# Reading a minibinder's interface with enoyl-CoA hydratase

The starting design is an 83-residue minibinder that lays its β-sheet against bacterial enoyl-CoA hydratase, with its N-terminal loop reaching over a neighboring helix. All structures and outcomes here are computed, with nothing measured in a lab.

Target: MSASIALKKVEGYIGKEIFLSEWTQITQDQINQFADSTMDHMWVHVDEEKAAKGPFGTTIAHGYLTLSLLPFFNYQVPMILEGMKFSINYGLDKVRFINPVVSGAKMRDRIVLATIEEKPGNRLLIKQNHTLEIEGQEKPACIAEALTMLFF

Starting design: MAPLIPFENKKPSSLDVANGVVGAVKVENPDGTTRYYVLKNISLGKGESMFLLFEFDEDLIMIDRKRITREEAKKVVEEMLKQ

Predicted complex (target, then binder):
Amino acid sequence: MSASIALKKVEGYIGKEIFLSEWTQITQDQINQFADSTMDHMWVHVDEEKAAKGPFGTTIAHGYLTLSLLPFFNYQVPMILEGMKFSINYGLDKVRFINPVVSGAKMRDRIVLATIEEKPGNRLLIKQNHTLEIEGQEKPACIAEALTMLFF
Amino acid sequence: MAPLIPFENKKPSSLDVANGVVGAVKVENPDGTTRYYVLKNISLGKGESMFLLFEFDEDLIMIDRKRITREEAKKVVEEMLKQ
């Protein structure tokens, strides 16, 4: 199947919410592993005793940890575009870290299909607007405009 | 997510497809209704999986999504293989 055919089938969803993920808990163990992998052991993330006395009452996830979960949330999306061979993370247009995610909080991804552009070589460039919501809070953890290149 | 157009059946061979579609089937029921089912395995690390079962109507609009157990996913695979 070609990129142009795939575009015609999905173009009606441009500007619309296409997926809302399940809630997932962000655990201290997960935060500690991310700290180890990225070599970022700032006390607010990993020192539970000191963070309990800090501004958030507990440890918080790295902002980049929340952003790094975008592929996990995207894997939940049930889209099958027949003929697509693979996709590549192309980049990000905008990222804002808005609200801290305390250890143990639940997060979910609200995904809006923002734009789709056909590119030479049987490709689609898609932009998805992600809003990473925190259970029980009005403001999100993160907003991100993610670019993905689909190869057909 | 957008509709599955065109839809391609994918008979499952294993639940071990990490971060992908385990199986996808079109079901034509005796009452004349058509449904599409997609089973996904999402790796949670350390050998753990989140199995998601999606149900779509004849126009490929999602009508149900649920997280199911591995045992339930095995039963879904058995039913998909009959399609």
């Amino acid at each position: 199947m070609s990129a142009s055919i795939a575009l015609k089938k999905v173009e009606g969803y441009i500007g619309k919410e296409i997926f809302l993920s399940e809630w997932t808990q962000i655990t201290q163990d997960q935060i500690n592993q991310f700290a180890d992998s990225t070599m970022d052991h700032m006390w607010v993330h990993v020192d539970e005793e000191k963070a309990a006395k800090g501004p958030f009452g507990t440890t918080i996830a790295h902002g980049y940890l929340t952003l790094s979960l975008l592929p996990f949330f995207n894997y939940q999306v049930p889209m099958i575009l027949e003929g697509m061979k693979f996709s590549i993370n192309y980049g990000l247009d905008k990222v804002r870290f808005i609200n801290p995610v305390v250890s143990g909080a639940k997060m979910r991804d609200r995904i809006v299909l923002a734009t789709i552009e056909e590119k030479p070589g049987n490709r689609l460039l898609i932009k998805q607007n992600h809003t990473l919501e925190i259970e029980g809070q009005e403001k999100p953890a993160c907003i991100a405009e993610a670019l993905t290149m689909l190869f057909f | 997510m957008a509709p599955l157009i065109p839809f391609e059946n994918k008979k499952p061979s294993s639940l071990d497809v990490a971060n992908g579609v385990v199986g996808a089937v079109k079901v034509e029921n005796p009452d004349g209704t058509t449904r599409y089912y997609v089973l996904k395995n999402i790796s949670l690390g350390k050998g753990e999986s989140m199995f998601l079962l999606f149900e779509f109507d004849e126009d490929l609009i999602m009508i149900d999504r649920k997280r199911i157990t591995r045992e339930e996913a095995k039963k879904v695979v058995e039913e998909m293989l009959k399609q």

The binder's sheet covers the target's helical F72, Y75 and Q76, the following loop at P78 and I80, and a strand at F19 and L20. Its N-terminal loop meets target K9, Y13, M79 and I80. This is the first working design, which a mutant replaces only by improving on it.

## Mutant 1: L4H, E8R

Problem: In the binder's N-terminal loop, L4 touches target M79 and I80, and E8 lies against the like-charged target E82. Do L4H and E8R leave predicted binding unchanged?

Solution: No, it goes down, and both are dropped. No reliable pose emerges. Losing leucine's hydrophobic contact may outweigh any relief of charge repulsion, but the two effects cannot be separated.

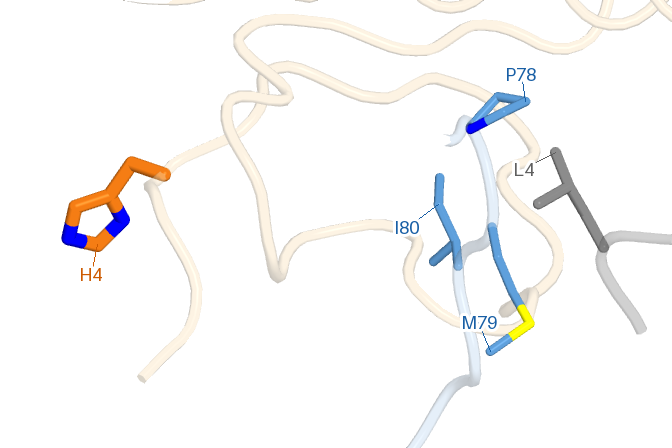
L4H overlaid on the earlier pose, with the old side chain gray, the new one orange, and target P78, M79 and I80 blue. These views use one predicted model apiece and draw its polar contacts as dashes; the description keeps to bonds found in a majority of the models.

## Mutant 2: R65Q

Problem: Binder R65, on strand 4, touches target F19, hydrogen-bonds to L20's backbone and forms a salt bridge with E22. Is R65Q predicted to bind worse than the working design?

Solution: No, better, and it is kept. Glutamine retains the F19 contact and hydrogen bond, and rests against E22. The salt bridge seems dispensable, and a shorter, neutral side chain may fit this strand more comfortably.

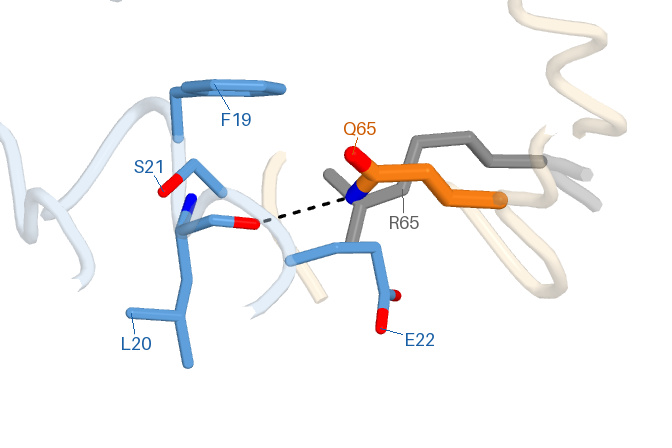
R65Q beside target F19, L20 and E22.

## Mutant 3: A2P, I5L, V38I

Problem: In the binder's loop, A2 now touches target I18, and I5 meets target Y13, I18 and M79. On strand 2, V38 grazes target P78 and I80. Do A2P, I5L and V38I make a weaker predicted binder?

Solution: No, it is about level, so the working design stays. The pose shifts, putting P2 against target Y13 and L5 against target I80, while binder P3 and N19 lose contacts. Gains and losses may cancel.

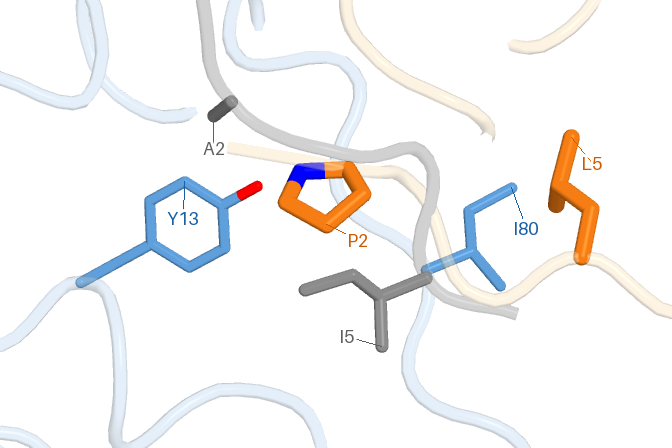
I5L and A2P near target Y13 and I80, with the old binder overlaid on the new pose.

## Mutant 4: I5L, D16E, V38I

Problem: Binder I5 and V38 sit as before, and loop residue D16 has no lasting target contact. What happens to predicted binding with I5L, D16E and V38I?

Solution: It improves, and all three are kept. L5 holds target Y13, I18 and M79, I38 settles against target P78, and E16 stays free. Isoleucine's extra carbon may close a gap, though no mutation is isolated.

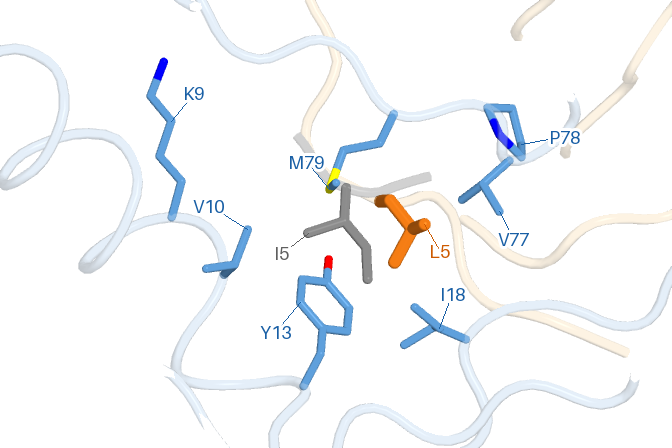
I5L among target Y13, I18 and M79.

## Mutant 5: N19L, M50K

Problem: Binder N19, on strand 1, touches target Y75. On strand 3, M50 covers target F72 and Q76. Is the N19L, M50K mutant a stronger predicted binder?

Solution: No, a far weaker one, with no dependable pose, and it is discarded. Burying lysine's charge against F72 is a plausible cost, although losing asparagine's polar group could also matter.

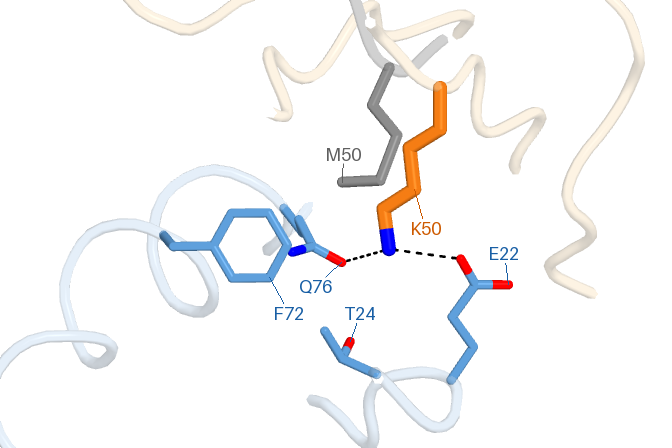
M50K beside target F72 and Q76.

## Mutant 6: V21P, Q65R

Problem: Binder V21, on strand 1, touches target I80, while Q65 engages target F19, L20 and E22. Do V21P and Q65R leave modelled binding unchanged?

Solution: No, it falls, and neither is kept. R65 regains its salt bridge but loses target F19, and P21 still reaches target I80. Arginine has already fared worse here, and proline, lacking a backbone NH, may also strain the sheet.

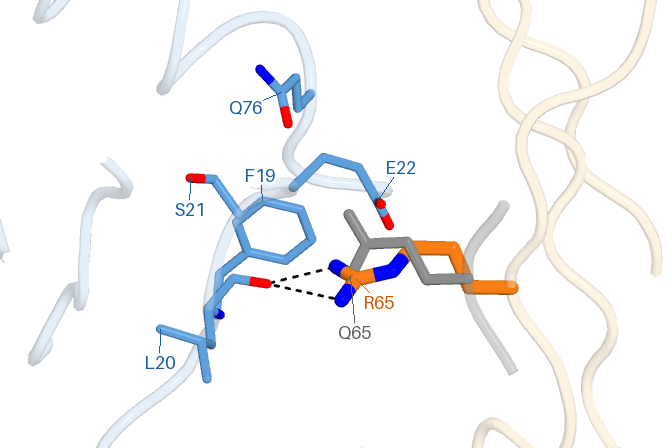
Q65R near target F19, L20 and E22.

## Mutant 7: E8D, M62L

Problem: Binder E8 now forms a salt bridge with target K9 and touches I80 and E82. Binder loop residue M62 skims target P78. Is the E8D, M62L mutant predicted to bind worse than the working design?

Solution: Yes, and it is set aside. D8 loses the bridge and the packing but stays near the negative E82, and L62 makes no stable contact. Aspartate is probably too short to reach the favorable partners.

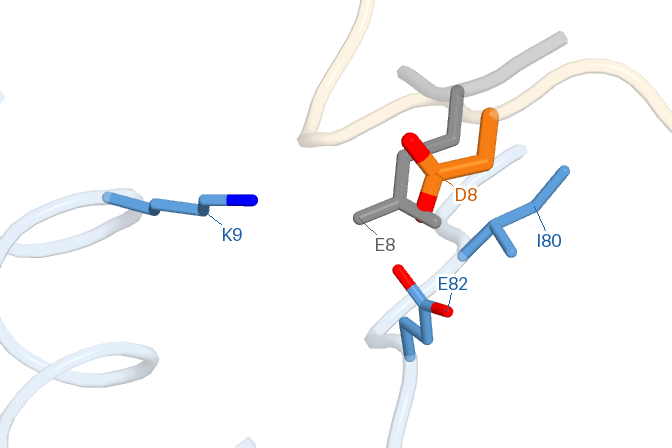
E8D with target K9, I80 and E82.

## Mutant 8: P6L

Problem: Binder loop residue P6 nestles among target K9, V10, Y13, M79 and L81, sharing a backbone hydrogen bond with I80. Does P6L weaken predicted binding?

Solution: Yes, greatly, so proline stays. The pose shifts, L6 finds no lasting partner, and binder P3, L4 and L5 all lose their hold on target Y13. Proline's compact, rigid ring probably both fills the hollow and shapes the loop.

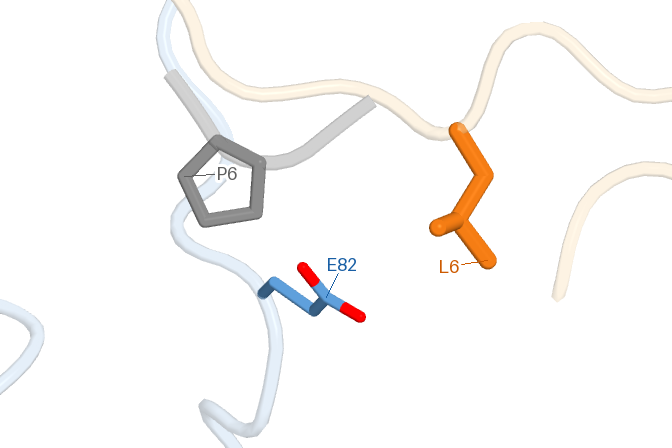
P6L and target E82, with the old binder overlaid on the new pose.

## Mutant 9: P3V, L5I

Problem: In the binder's loop, P3 rests on target Y13, and L5 on target Y13, I18 and M79. What happens to computed binding with P3V and L5I?

Solution: It deteriorates, and both are dropped. V3 only brushes Y13, I5 touches target V10 and M79, and binder P6 loses those same two partners. Side chains that branch close to the backbone may distort this loop.

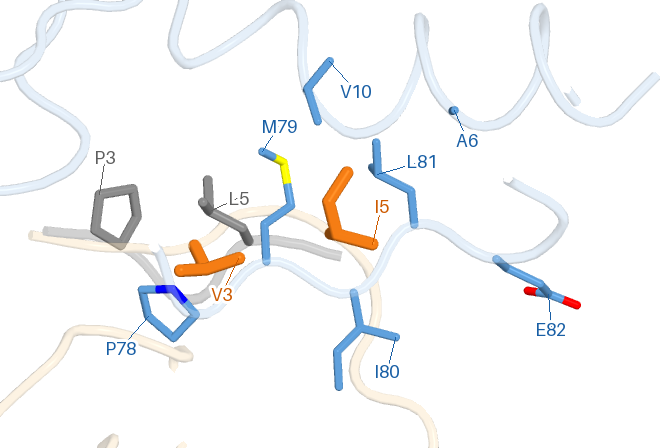
L5I and P3V near target V10 and M79, with the old binder overlaid on the new pose.

## Mutant 10: L5F, K40R, F54W

Problem: Binder L5 sits as before. K40, on strand 2, hydrogen-bonds to the target backbone at Y75 and V77, and F54, on strand 3, touches target F19 and P78. Is the L5F, K40R, F54W mutant a stronger predicted binder?

Solution: No, a far weaker one, and it is discarded. In a different pose, F5 merely grazes target I80 and M84, R40 bonds only to Y75, and W54 lies on target Q76, V77 and P78. Three larger side chains probably overcrowd the original fit.

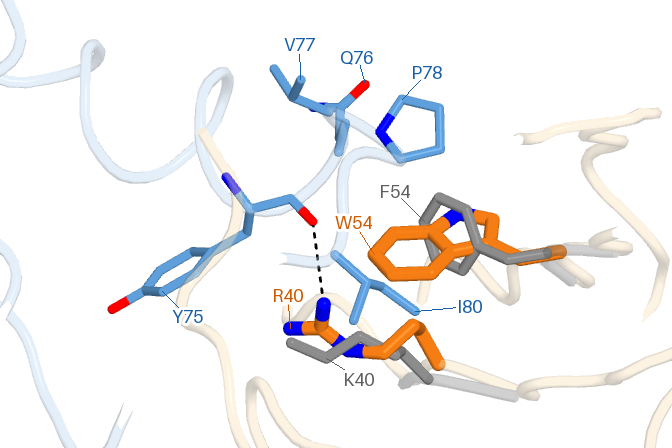
F54W and K40R along target Y75 to P78, with the old binder overlaid on the new pose.

## Mutant 11: I42F, Q65L

Problem: Binder I42, on strand 2, sits against target F72, Y75 and Q76, and Q65 hydrogen-bonds to target L20. Do I42F and Q65L leave predicted binding unchanged?

Solution: No, it drops sharply, and neither is kept. The pose is uncertain. Phenylalanine may crowd the target helix, and leucine's side chain cannot hydrogen-bond, so either could be responsible.

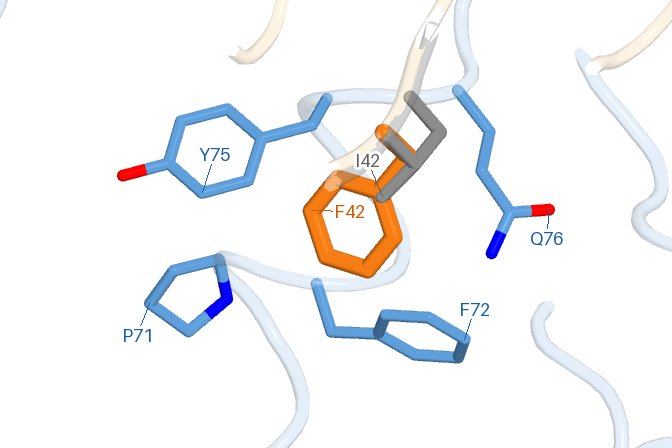
I42F overlaid on the earlier pose, beside target F72, Y75 and Q76.

## Mutant 12: L44W

Problem: Binder L44, on strand 2, just reaches target F72. Is L44W expected to bind worse than the working design?

Solution: Yes, so leucine stays. W44 makes fuller contact with F72, so the contacts do not explain the loss.

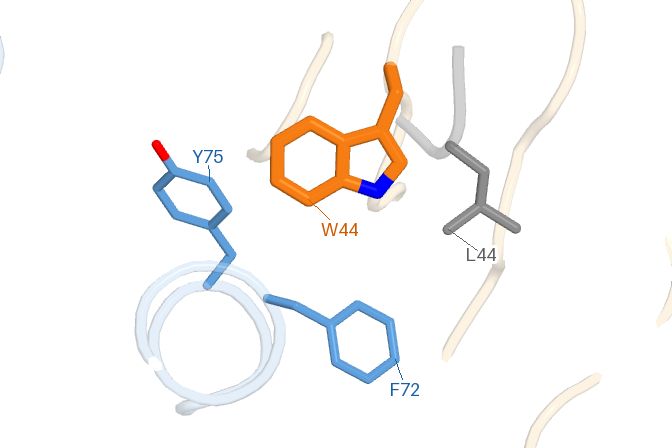
L44W near target F72 and Y75, with the old binder overlaid on the new pose.

## Mutant 13: I38V, K40H

Problem: On binder strand 2, I38 touches target P78, and K40 bonds to the backbone of target Y75 and V77. Do I38V and K40H make a weaker predicted binder?

Solution: Yes, far weaker, and both are dropped. V38 still meets P78, while H40 keeps the Y75 bond and touches target Q76 but loses V77. Histidine probably lacks the reach to bridge both backbone sites, though the smaller valine may contribute.

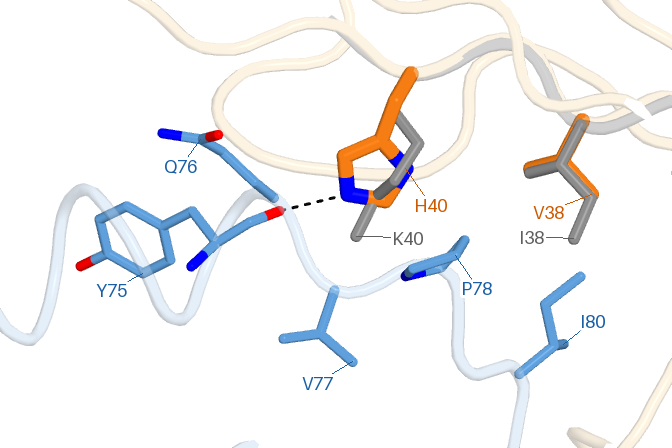
K40H and I38V beside target Y75, V77 and P78.

## Mutant 14: T33K, K74E

Problem: Binder T33, on strand 2, and K74, in its helix, have no regular contact with the target. What happens to predicted binding with T33K and K74E?

Solution: It improves, and both join the working design. Neither new side chain engages the target, so the contacts offer no explanation.

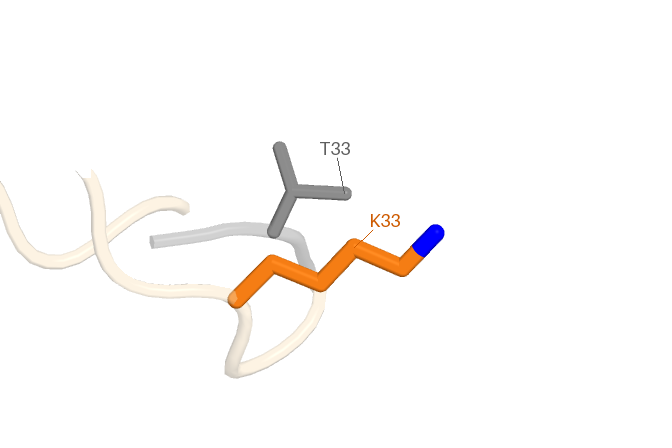
T33K, with no target residue close enough to draw.

## Mutant 15: L52P, F54E

Problem: On binder strand 3, L52 touches target Q76, and F54 meets target F19 and P78. Is the L52P, F54E mutant a stronger predicted binder?

Solution: No, a much weaker one that cannot be placed reliably, and it is discarded. Proline may disrupt the strand, and glutamate would put a charge against nonpolar rings.

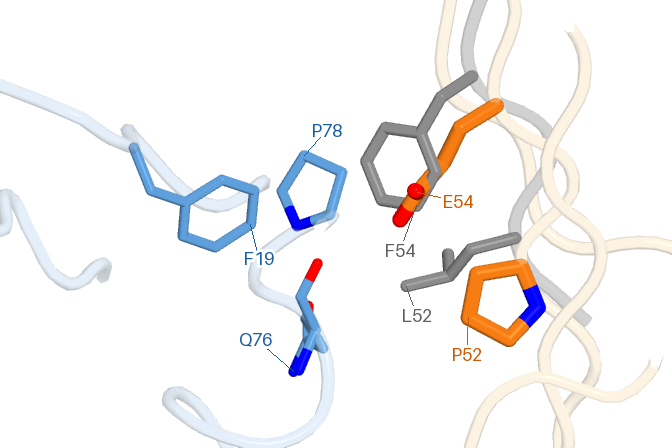
F54E and L52P with target F19, Q76 and P78.

## Mutant 16: I42N, F54W

Problem: In the binder's sheet, I42 faces target F72, Y75 and Q76, and F54 faces target F19 and P78. Do I42N and F54W leave modelled binding unchanged?

Solution: No, it falls steeply, and neither is kept. No trustworthy pose results. Asparagine may sacrifice hydrophobic contact and tryptophan may be too bulky, but neither is tested alone.

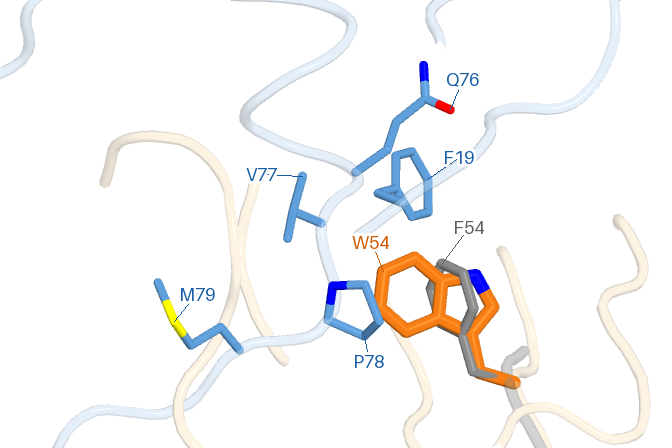
F54W overlaid on the earlier pose, near target F19 and P78.

## What this target wants

The best design is mutant 14, carrying I5L, D16E, T33K, V38I, R65Q and K74E. It has a confidently modelled interface and is predicted to bind far better than the start.

Final design: MAPLLPFENKKPSSLEVANGVVGAVKVENPDGKTRYYILKNISLGKGESMFLLFEFDEDLIMIDQKRITREEAEKVVEEMLKQ

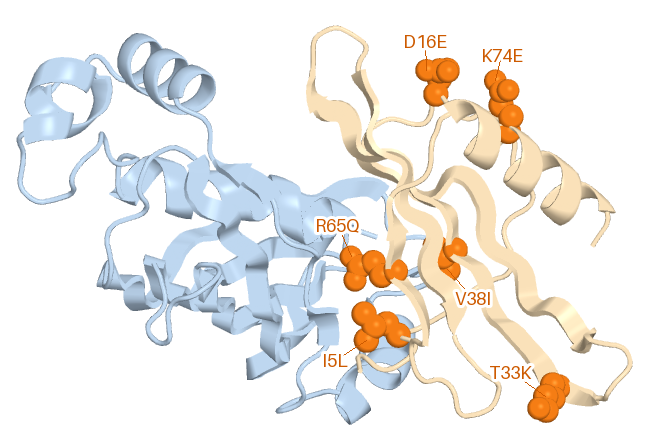
The final complex, with the target pale blue, the binder pale orange and the changed side chains as orange spheres.

The predictions favor a binder loop fitted closely around target Y13 and M79. Proline at binder position 6 has the clearest support. Alongside it, the favored loop has P3, leucine at 5, and a glutamate at 8 long enough to reach target K9.

On the binder's sheet, they favor moderately sized hydrophobic residues: I42, M50 and L52 against the target helix, and I38 and F54 against target P78. Polar side chains suit the places where target backbone is available, with lysine at 40 bridging Y75 and V77, and glutamine rather than arginine at 65 bonding to L20. Binder K33 and E74 help as a pair, for unexplained reasons.

The predictions disfavor larger aromatics at binder positions 5, 42, 44 and 54, polar or charged residues at 42, 50 and 54, and prolines within strands. Apart from L44W, these warnings come from combined mutations, so each is provisional.